# Side-chain replacements in an antibody against a Mop domain-containing protein

The target was a Mop domain-containing protein, and the sequence used may represent only one domain of it.

Target sequence: MEMQISGRNKIPGKITEIVVGDVMAKVVMEGPGGTELVAVITSDAVKELGLSVGKEVQALIKATEIMVIAK

The site centred on a short loop, G21, D22 and V23, and the strands on either side, E17 to V20 and M24 to K26. Beside them lay a strand carrying V38, V40 and T42, followed by a helix carrying S43, D44 and K47. The surface thus mixed exposed hydrophobic side chains with charged ones.

The binder was an antibody Fv, with the starting sequences: VH: QVQLVQSGAEVKKPGSSVKVSCKASGGTSTFYRDSWVRQAPGQGLEYLGEVLPDFGLINYNKKFKGRVTITADKSTSTAYMELSSLRSEDTAVYYCAREEFVRDITAGSSEYWGQGTMVTVSS VL: DVVMTQSPLSLPVTLGQPASISCRSSQSLLDSDIGVSLNWFQQRPGQSPRRLIYKISNRASGVPDRFSGSGSGTDFTLKISRVEAEDVGVYYCMQHSVHTQTFGQGTKLEIK

Computed backbone of the complex, before any changes:
Amino acid sequence: MEMQISGRNKIPGKITEIVVGDVMAKVVMEGPGGTELVAVITSDAVKELGLSVGKEVQALIKATEIMVIAK
Amino acid sequence: QVQLVQSGAEVKKPGSSVKVSCKASGGTSTFYRDSWVRQAPGQGLEYLGEVLPDFGLINYNKKFKGRVTITADKSTSTAYMELSSLRSEDTAVYYCAREEFVRDITAGSSEYWGQGTMVTVSS
Amino acid sequence: DVVMTQSPLSLPVTLGQPASISCRSSQSLLDSDIGVSLNWFQQRPGQSPRRLIYKISNRASGVPDRFSGSGSGTDFTLKISRVEAEDVGVYYCMQHSVHTQTFGQGTKLEIK
């Protein structure tokens, strides 16, 4: 278990859709292998980070928030 | 533009339940938030809860402690609010409201309100 | 829950004169983790509520520019620069920064 668990999972993605409400926003990204990644963030964060469709970004996931499903 | 049409007025006895529907037409967004707000006669507005069907998120005002159940049917664009264990204090007009999310981050979201549903609780 | 306190609760105004409605929150809305939204609603007699202002100071679509919102932290204000007859109704502030969303008590605006 590494002390850098937070921030270890950085998944490259390209934004394909952004929809915004008053306080919440949905950001959809295409990740590796065409995997769809979905984030719900504040509408303020969309503006502060300068997010737009087509922008290259990283999805940052805390290690404690990843779940594993066995096949 | 979105139109929200609510089900008709209800007269209920204490201890029973009521289910109010809110059907949306004309919407262009698949990502939206439907809220429920009530107003007792001569009183102010009180938030009951909300649903975001595409995200699977439901939030409740804890004041009602499980008496409120909010559901949605995406295929019919209809939200429902059920209030159980009715009391005389629950007599109110019940409103639904929809916030449609937008793609233009420079514009505000659109918000629409239903016409209200009068629920009267009396013995 | 965040308590929203409006003043005055009754506001008689002469046509063409300015009006000002205060809304105070029981805790700061600036430190919200999920977003910051202080909204103002108008409810004309016999009608459903209508959003006037979102995120403190932004007018919703179709709202006349005589309506303006301001404030920060715990103190927020709705101003009407020149009251018109159609402005009669009850005005509510509502915070959407801290779950659960809460409304002020309402301010009844009347033409005297």

Numbering is sequential along each chain. Antibody residues are labelled heavy or light, and all others belong to the target. Each round compared a variant with the baseline, the best design up to that point. The structures and binding effects, however plausible, were computed rather than measured.

## The central loop and its surroundings

In round 1, light N39K appeared neutral for predicted binding. This CDR-L1 asparagine had only grazed target D22, whereas the longer lysine lay against it and formed a salt bridge. The cost of stripping water from the lysine may have cancelled the attraction between the charges. The starting design remained the baseline.

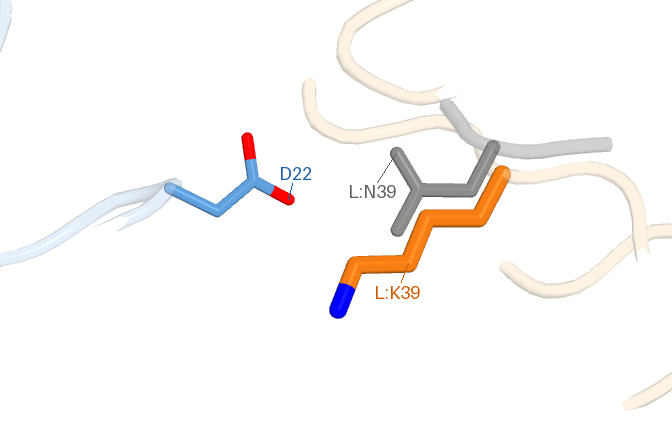
Light N39K beside target D22, with the old side chain in gray, the new one in orange and the target in blue. In every panel, a dashed line is a polar contact in that particular model; the discussion ignores those that don't recur across predictions.

In round 2, introducing heavy F55V greatly raised the predicted affinity. Both side chains rested on target V40 from CDR-H2, so the contact changes lay elsewhere. Heavy D54 gained a salt bridge with K26 and heavy F101 reached A25, although heavy R103 lost its contact with V19. The compact valine plausibly let the neighbouring loops settle against the strand more closely than the aromatic ring had allowed. This variant became the baseline.

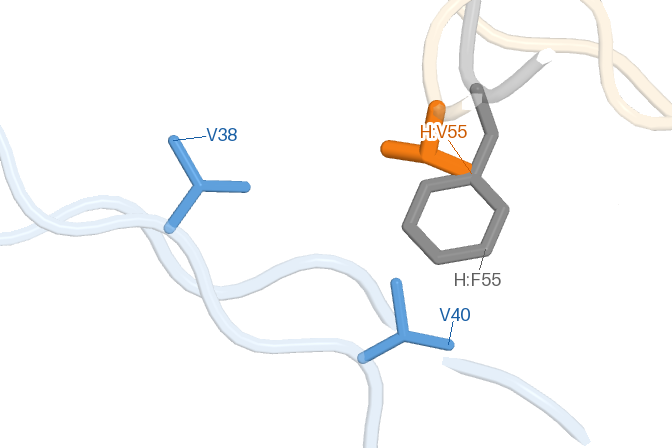
Heavy F55V with target V38 and V40.

Round 3 examined heavy I105T + light S37Y + light N39Q, and the prediction was reduced binding. In CDR-H3, threonine kept the isoleucine's contact with V20 but lost V46. In CDR-L1, tyrosine spread over D22, V23 and D44 and hydrogen-bonded to the side chain and backbone of D44, while glutamine only brushed D22 and V23.

In the baseline, light S37 and light N39 had both hydrogen-bonded to D22. Those bonds disappeared, as did the hold of light K55 on D22, although light Y54 now touched it. The new contacts may have been poor compensation for the aspartate's lost polar partners, but no single replacement could be blamed. None was kept.

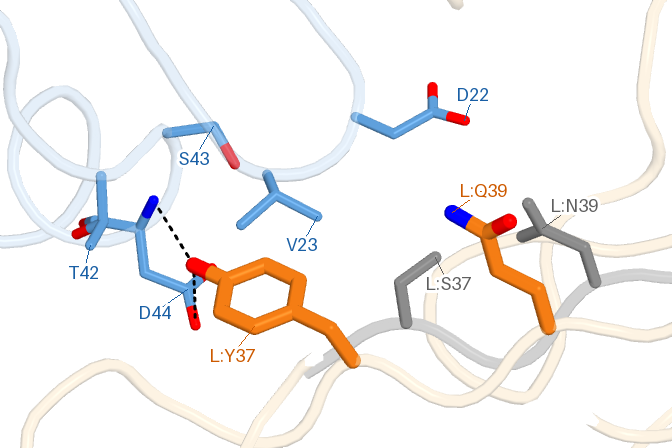
Light S37Y + light N39Q with target D22, V23 and T42 to D44.

In round 4, the light K55Y variant was predicted to bind far less strongly. The CDR-L2 lysine had linked the target's loop and helix, lying against D22, hydrogen-bonding to its backbone and forming a salt bridge with D44. Tyrosine made only glancing contact with either residue. This acidic patch probably favored a flexible, positively charged side chain over a neutral ring, and the lysine stayed.

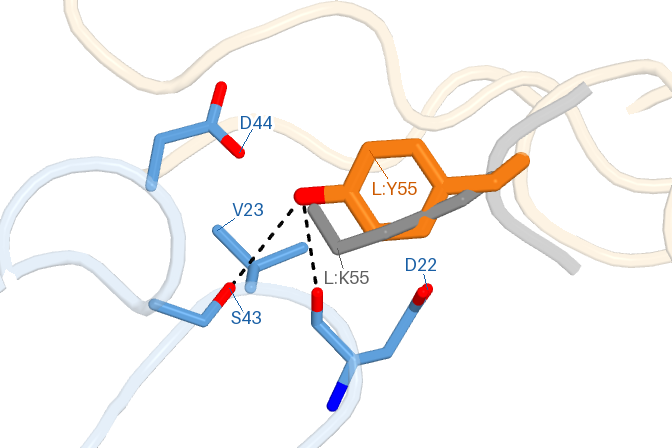
Light K55Y with target D22, V23, S43 and D44.

## CDR-H3 along the target's strand and loop

In round 5, the heavy V102Y change seemed to hurt predicted binding severely. Valine had formed a backbone-to-backbone hydrogen bond with V20, but the variant could not be placed reliably on the target. Tyrosine offers the same backbone groups, so its bulk, or the loss of a β-branched side chain suited to an extended backbone, may have disturbed the pairing. The baseline was unchanged.

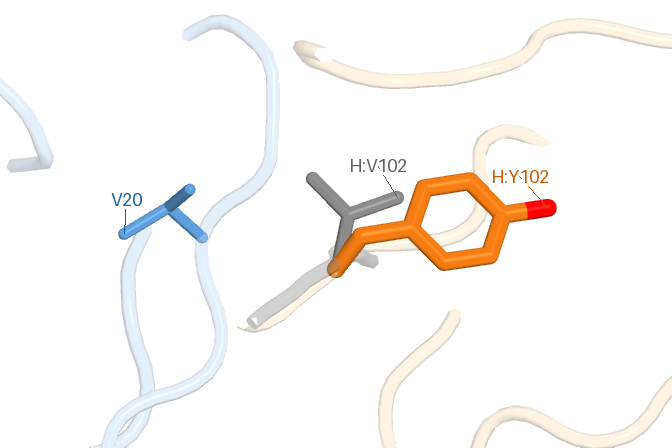
Heavy V102Y near target V20, with the variant laid onto the baseline's pose.

In round 6, heavy E99K appeared to compromise modelled binding heavily. Glutamate had sat against G21 and hydrogen-bonded to the backbone of D22. With lysine, no dependable arrangement of the complex emerged. A carboxylate can accept a hydrogen bond from a backbone amide and lysine cannot, which may explain why a positive charge fared poorly so near an acidic residue. The replacement was dropped.

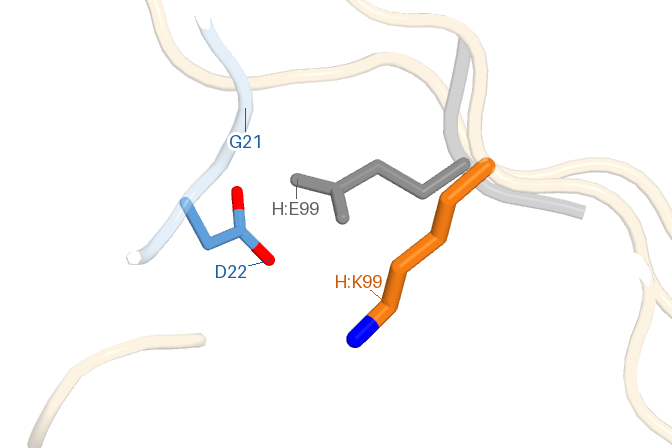
Heavy E99K with target G21 and D22.

In round 7, introducing heavy R103W sharply lowered the predicted affinity. Arginine had lain along E17 and formed a salt bridge with it, whereas the position of the tryptophan variant was uncertain. A rigid, neutral ring could not reproduce that charge pairing and may also have been hard to accommodate. Arginine was retained.

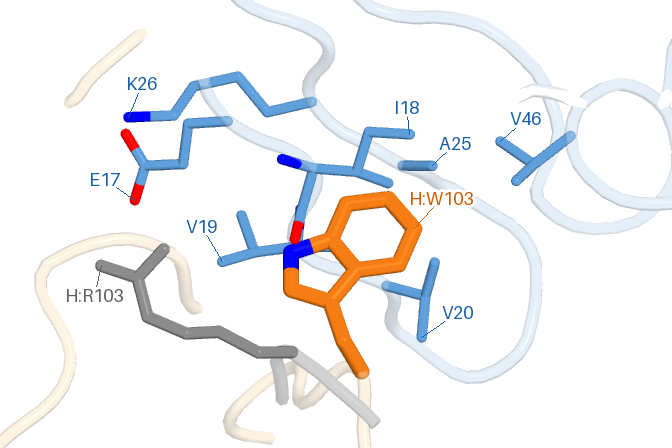
Heavy R103W laid onto the baseline's pose, among target residues including E17, V19 and K26.

Round 8 tested heavy F101L, and the prediction was greatly reduced binding. Phenylalanine had covered V19, V20, G21, M24 and A25, spanning both strands where they met the loop. The leucine variant gave no trustworthy structure of the complex. Since leucine is also hydrophobic, the ring's size and flat shape probably mattered, and phenylalanine stayed.

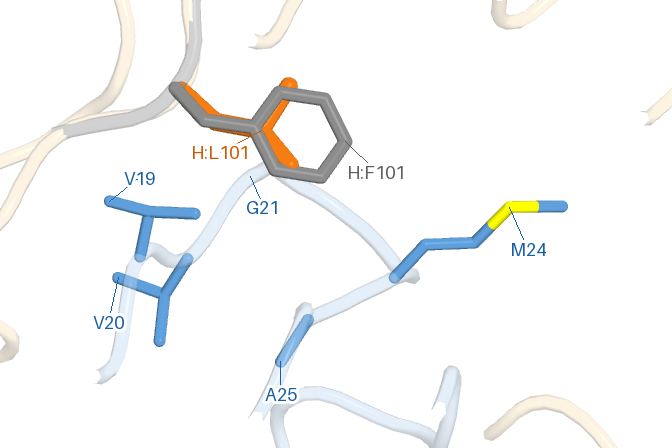
Heavy F101L with target V19, V20, G21, M24 and A25.

In round 9, the heavy E99Q variant was expected to bind less strongly. Glutamine kept a hydrogen bond to the D22 backbone and added one to its side chain, but its packing shifted from G21 to D22. Around that aspartate, heavy S109 gained a hydrogen bond and light R51 a salt bridge, while light S37 and light N39 lost their hydrogen bonds and the like charge of heavy E111 came close. The rearrangement apparently cost more than it returned, so glutamate remained.

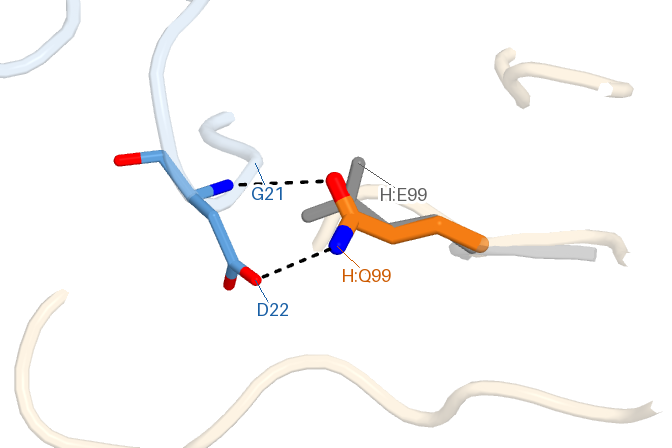
Heavy E99Q with target G21 and D22.

## The hydrophobic surface at V23 and M24

In round 10, the light H96K change seemed to do considerable harm to predicted binding. The CDR-L3 histidine had rested on V23, and the lysine variant had no well-defined placement. A compact ring probably suited the nonpolar valine better than a long, charged side chain. The baseline kept its histidine.

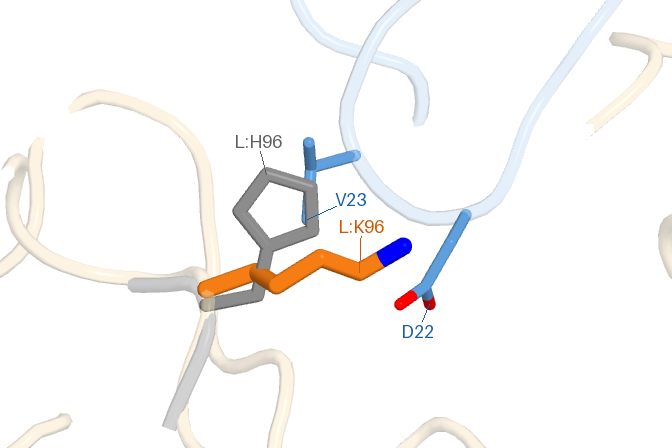
Light H96K near target D22 and V23, with the variant laid onto the baseline's pose.

In round 11, light V98P appeared to boost predicted binding. Valine had made no consistent target contact from CDR-L3, but proline packed against M24. Nearby, light H96 gained packing and a hydrogen bond with D22, while light K55 ceased to pack there. Proline restricts the backbone, so it may have steadied a favorable loop shape as well as adding nonpolar contact. The variant became the baseline.

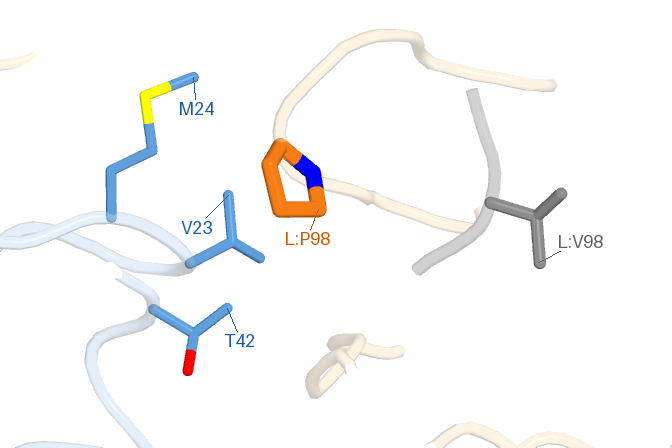
Light V98P with target V23, M24 and T42, with the earlier binder laid onto the new pose.

In round 12, introducing heavy L57I left the predicted affinity about the same. Leucine in CDR-H2 had touched M24, and isoleucine touched V40 instead. This looked like an even exchange of hydrophobic contacts, and it was not carried forward.

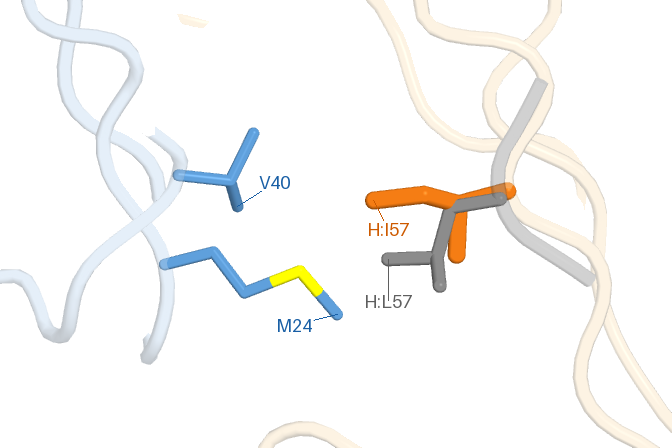
Heavy L57I with target M24 and V40.

## The strand edge at V20 and the surrounding CDRs

Round 13 combined heavy V102T + heavy T106N + light S97T, and the prediction was enhanced binding. Heavy T102, β-branched and close to valine in size, preserved the backbone bond with V20. Heavy position 106 made no lasting target contact in either form, and light position 97 still only skimmed V23. Elsewhere, light P98 gained contact with V23 and heavy I105 lost V46. These small shifts did not clearly explain the gain, and no replacement could be credited alone. All three entered the baseline.

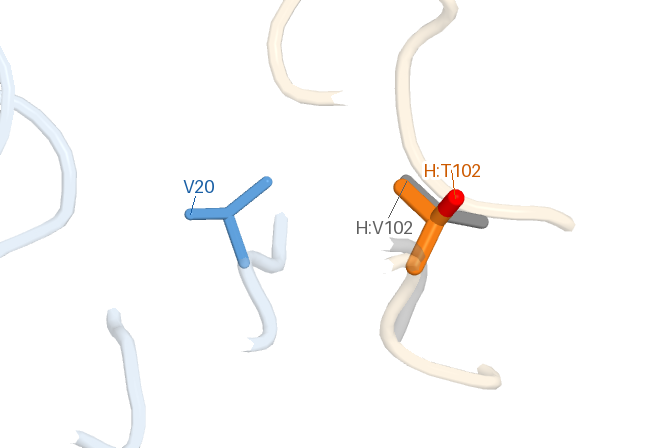
Heavy V102T with target V20.

In round 14, the heavy L52Y + heavy I105K + light V36Y variant was predicted to bind about as strongly as the baseline. Heavy Y52 kept the leucine's contact with M24. Heavy K105 still lay on V20 and added a hydrogen bond to the backbone of target L51, while light Y36, like the valine before it, scarcely reached V23 and D44. Meanwhile, heavy L57 lost its packing on M24, and light H96 its packing on D22. Gains and losses may have balanced, and the baseline stood.

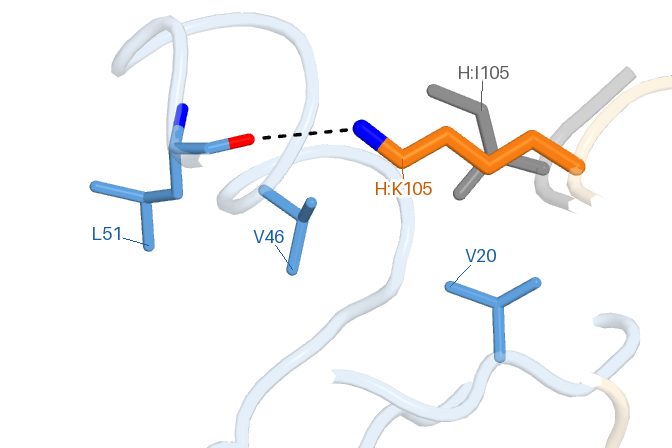
Heavy I105K with target V20, V46 and L51.

In round 15, the heavy L52V + heavy E99S + heavy I105V change seemed to hurt greatly in the prediction. The original side chains had contacted M24, the G21–D22 loop and V20, respectively. All three became shorter, and the complex could no longer be modelled with confidence. Loss of the glutamate was a reasonable suspect given rounds 6 and 9, but its effect was not isolated here. The variant was set aside.

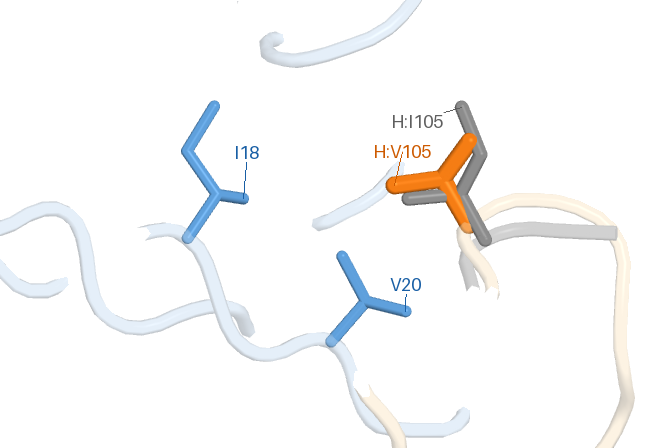
Heavy I105V with target I18 and V20.

## The interface as a whole

The best design was the baseline established in round 13, carrying heavy F55V + heavy V102T + heavy T106N + light S97T + light V98P. It was predicted to bind far better than the starting design, and its interface was modelled with confidence.

Final sequences: VH: QVQLVQSGAEVKKPGSSVKVSCKASGGTSTFYRDSWVRQAPGQGLEYLGEVLPDVGLINYNKKFKGRVTITADKSTSTAYMELSSLRSEDTAVYYCAREEFTRDINAGSSEYWGQGTMVTVSS VL: DVVMTQSPLSLPVTLGQPASISCRSSQSLLDSDIGVSLNWFQQRPGQSPRRLIYKISNRASGVPDRFSGSGSGTDFTLKISRVEAEDVGVYYCMQHTPHTQTFGQGTKLEIK

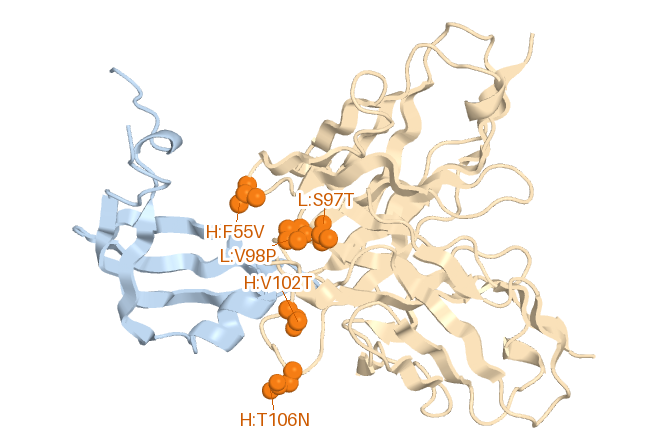
The whole final complex, with the target in pale blue, the binder in pale orange and the side chains that differ from the start as orange spheres.

Along the target's strand and loop, the predictions favored a CDR-H3 with glutamate at heavy 99 for the D22 backbone, an aromatic ring at heavy 101 across both strands, and arginine at heavy 103 opposite E17. A small β-branched residue at heavy 102 suited the backbone pairing with V20. On the acidic patch, they favored lysine at light 55 between D22 and D44 and, less certainly, small hydrogen-bonding side chains at light 37 and light 39. The hydrophobic surface was best matched by histidine at light 96 on V23, proline at light 98 on V23 and M24, and a compact valine at heavy 55 on V40.

Heavy 57 accepted either leucine or isoleucine, and heavy 52 and heavy 105 tolerated tyrosine and lysine within one combined variant. The predictions argued against bulky rings at heavy 55, heavy 102, heavy 103 and light 55, against shrinking heavy F101, against lysine at light 96, and against neutralizing or reversing the charge of heavy E99. They also disfavored new polar contacts that came at the expense of the existing hydrogen bonds around D22.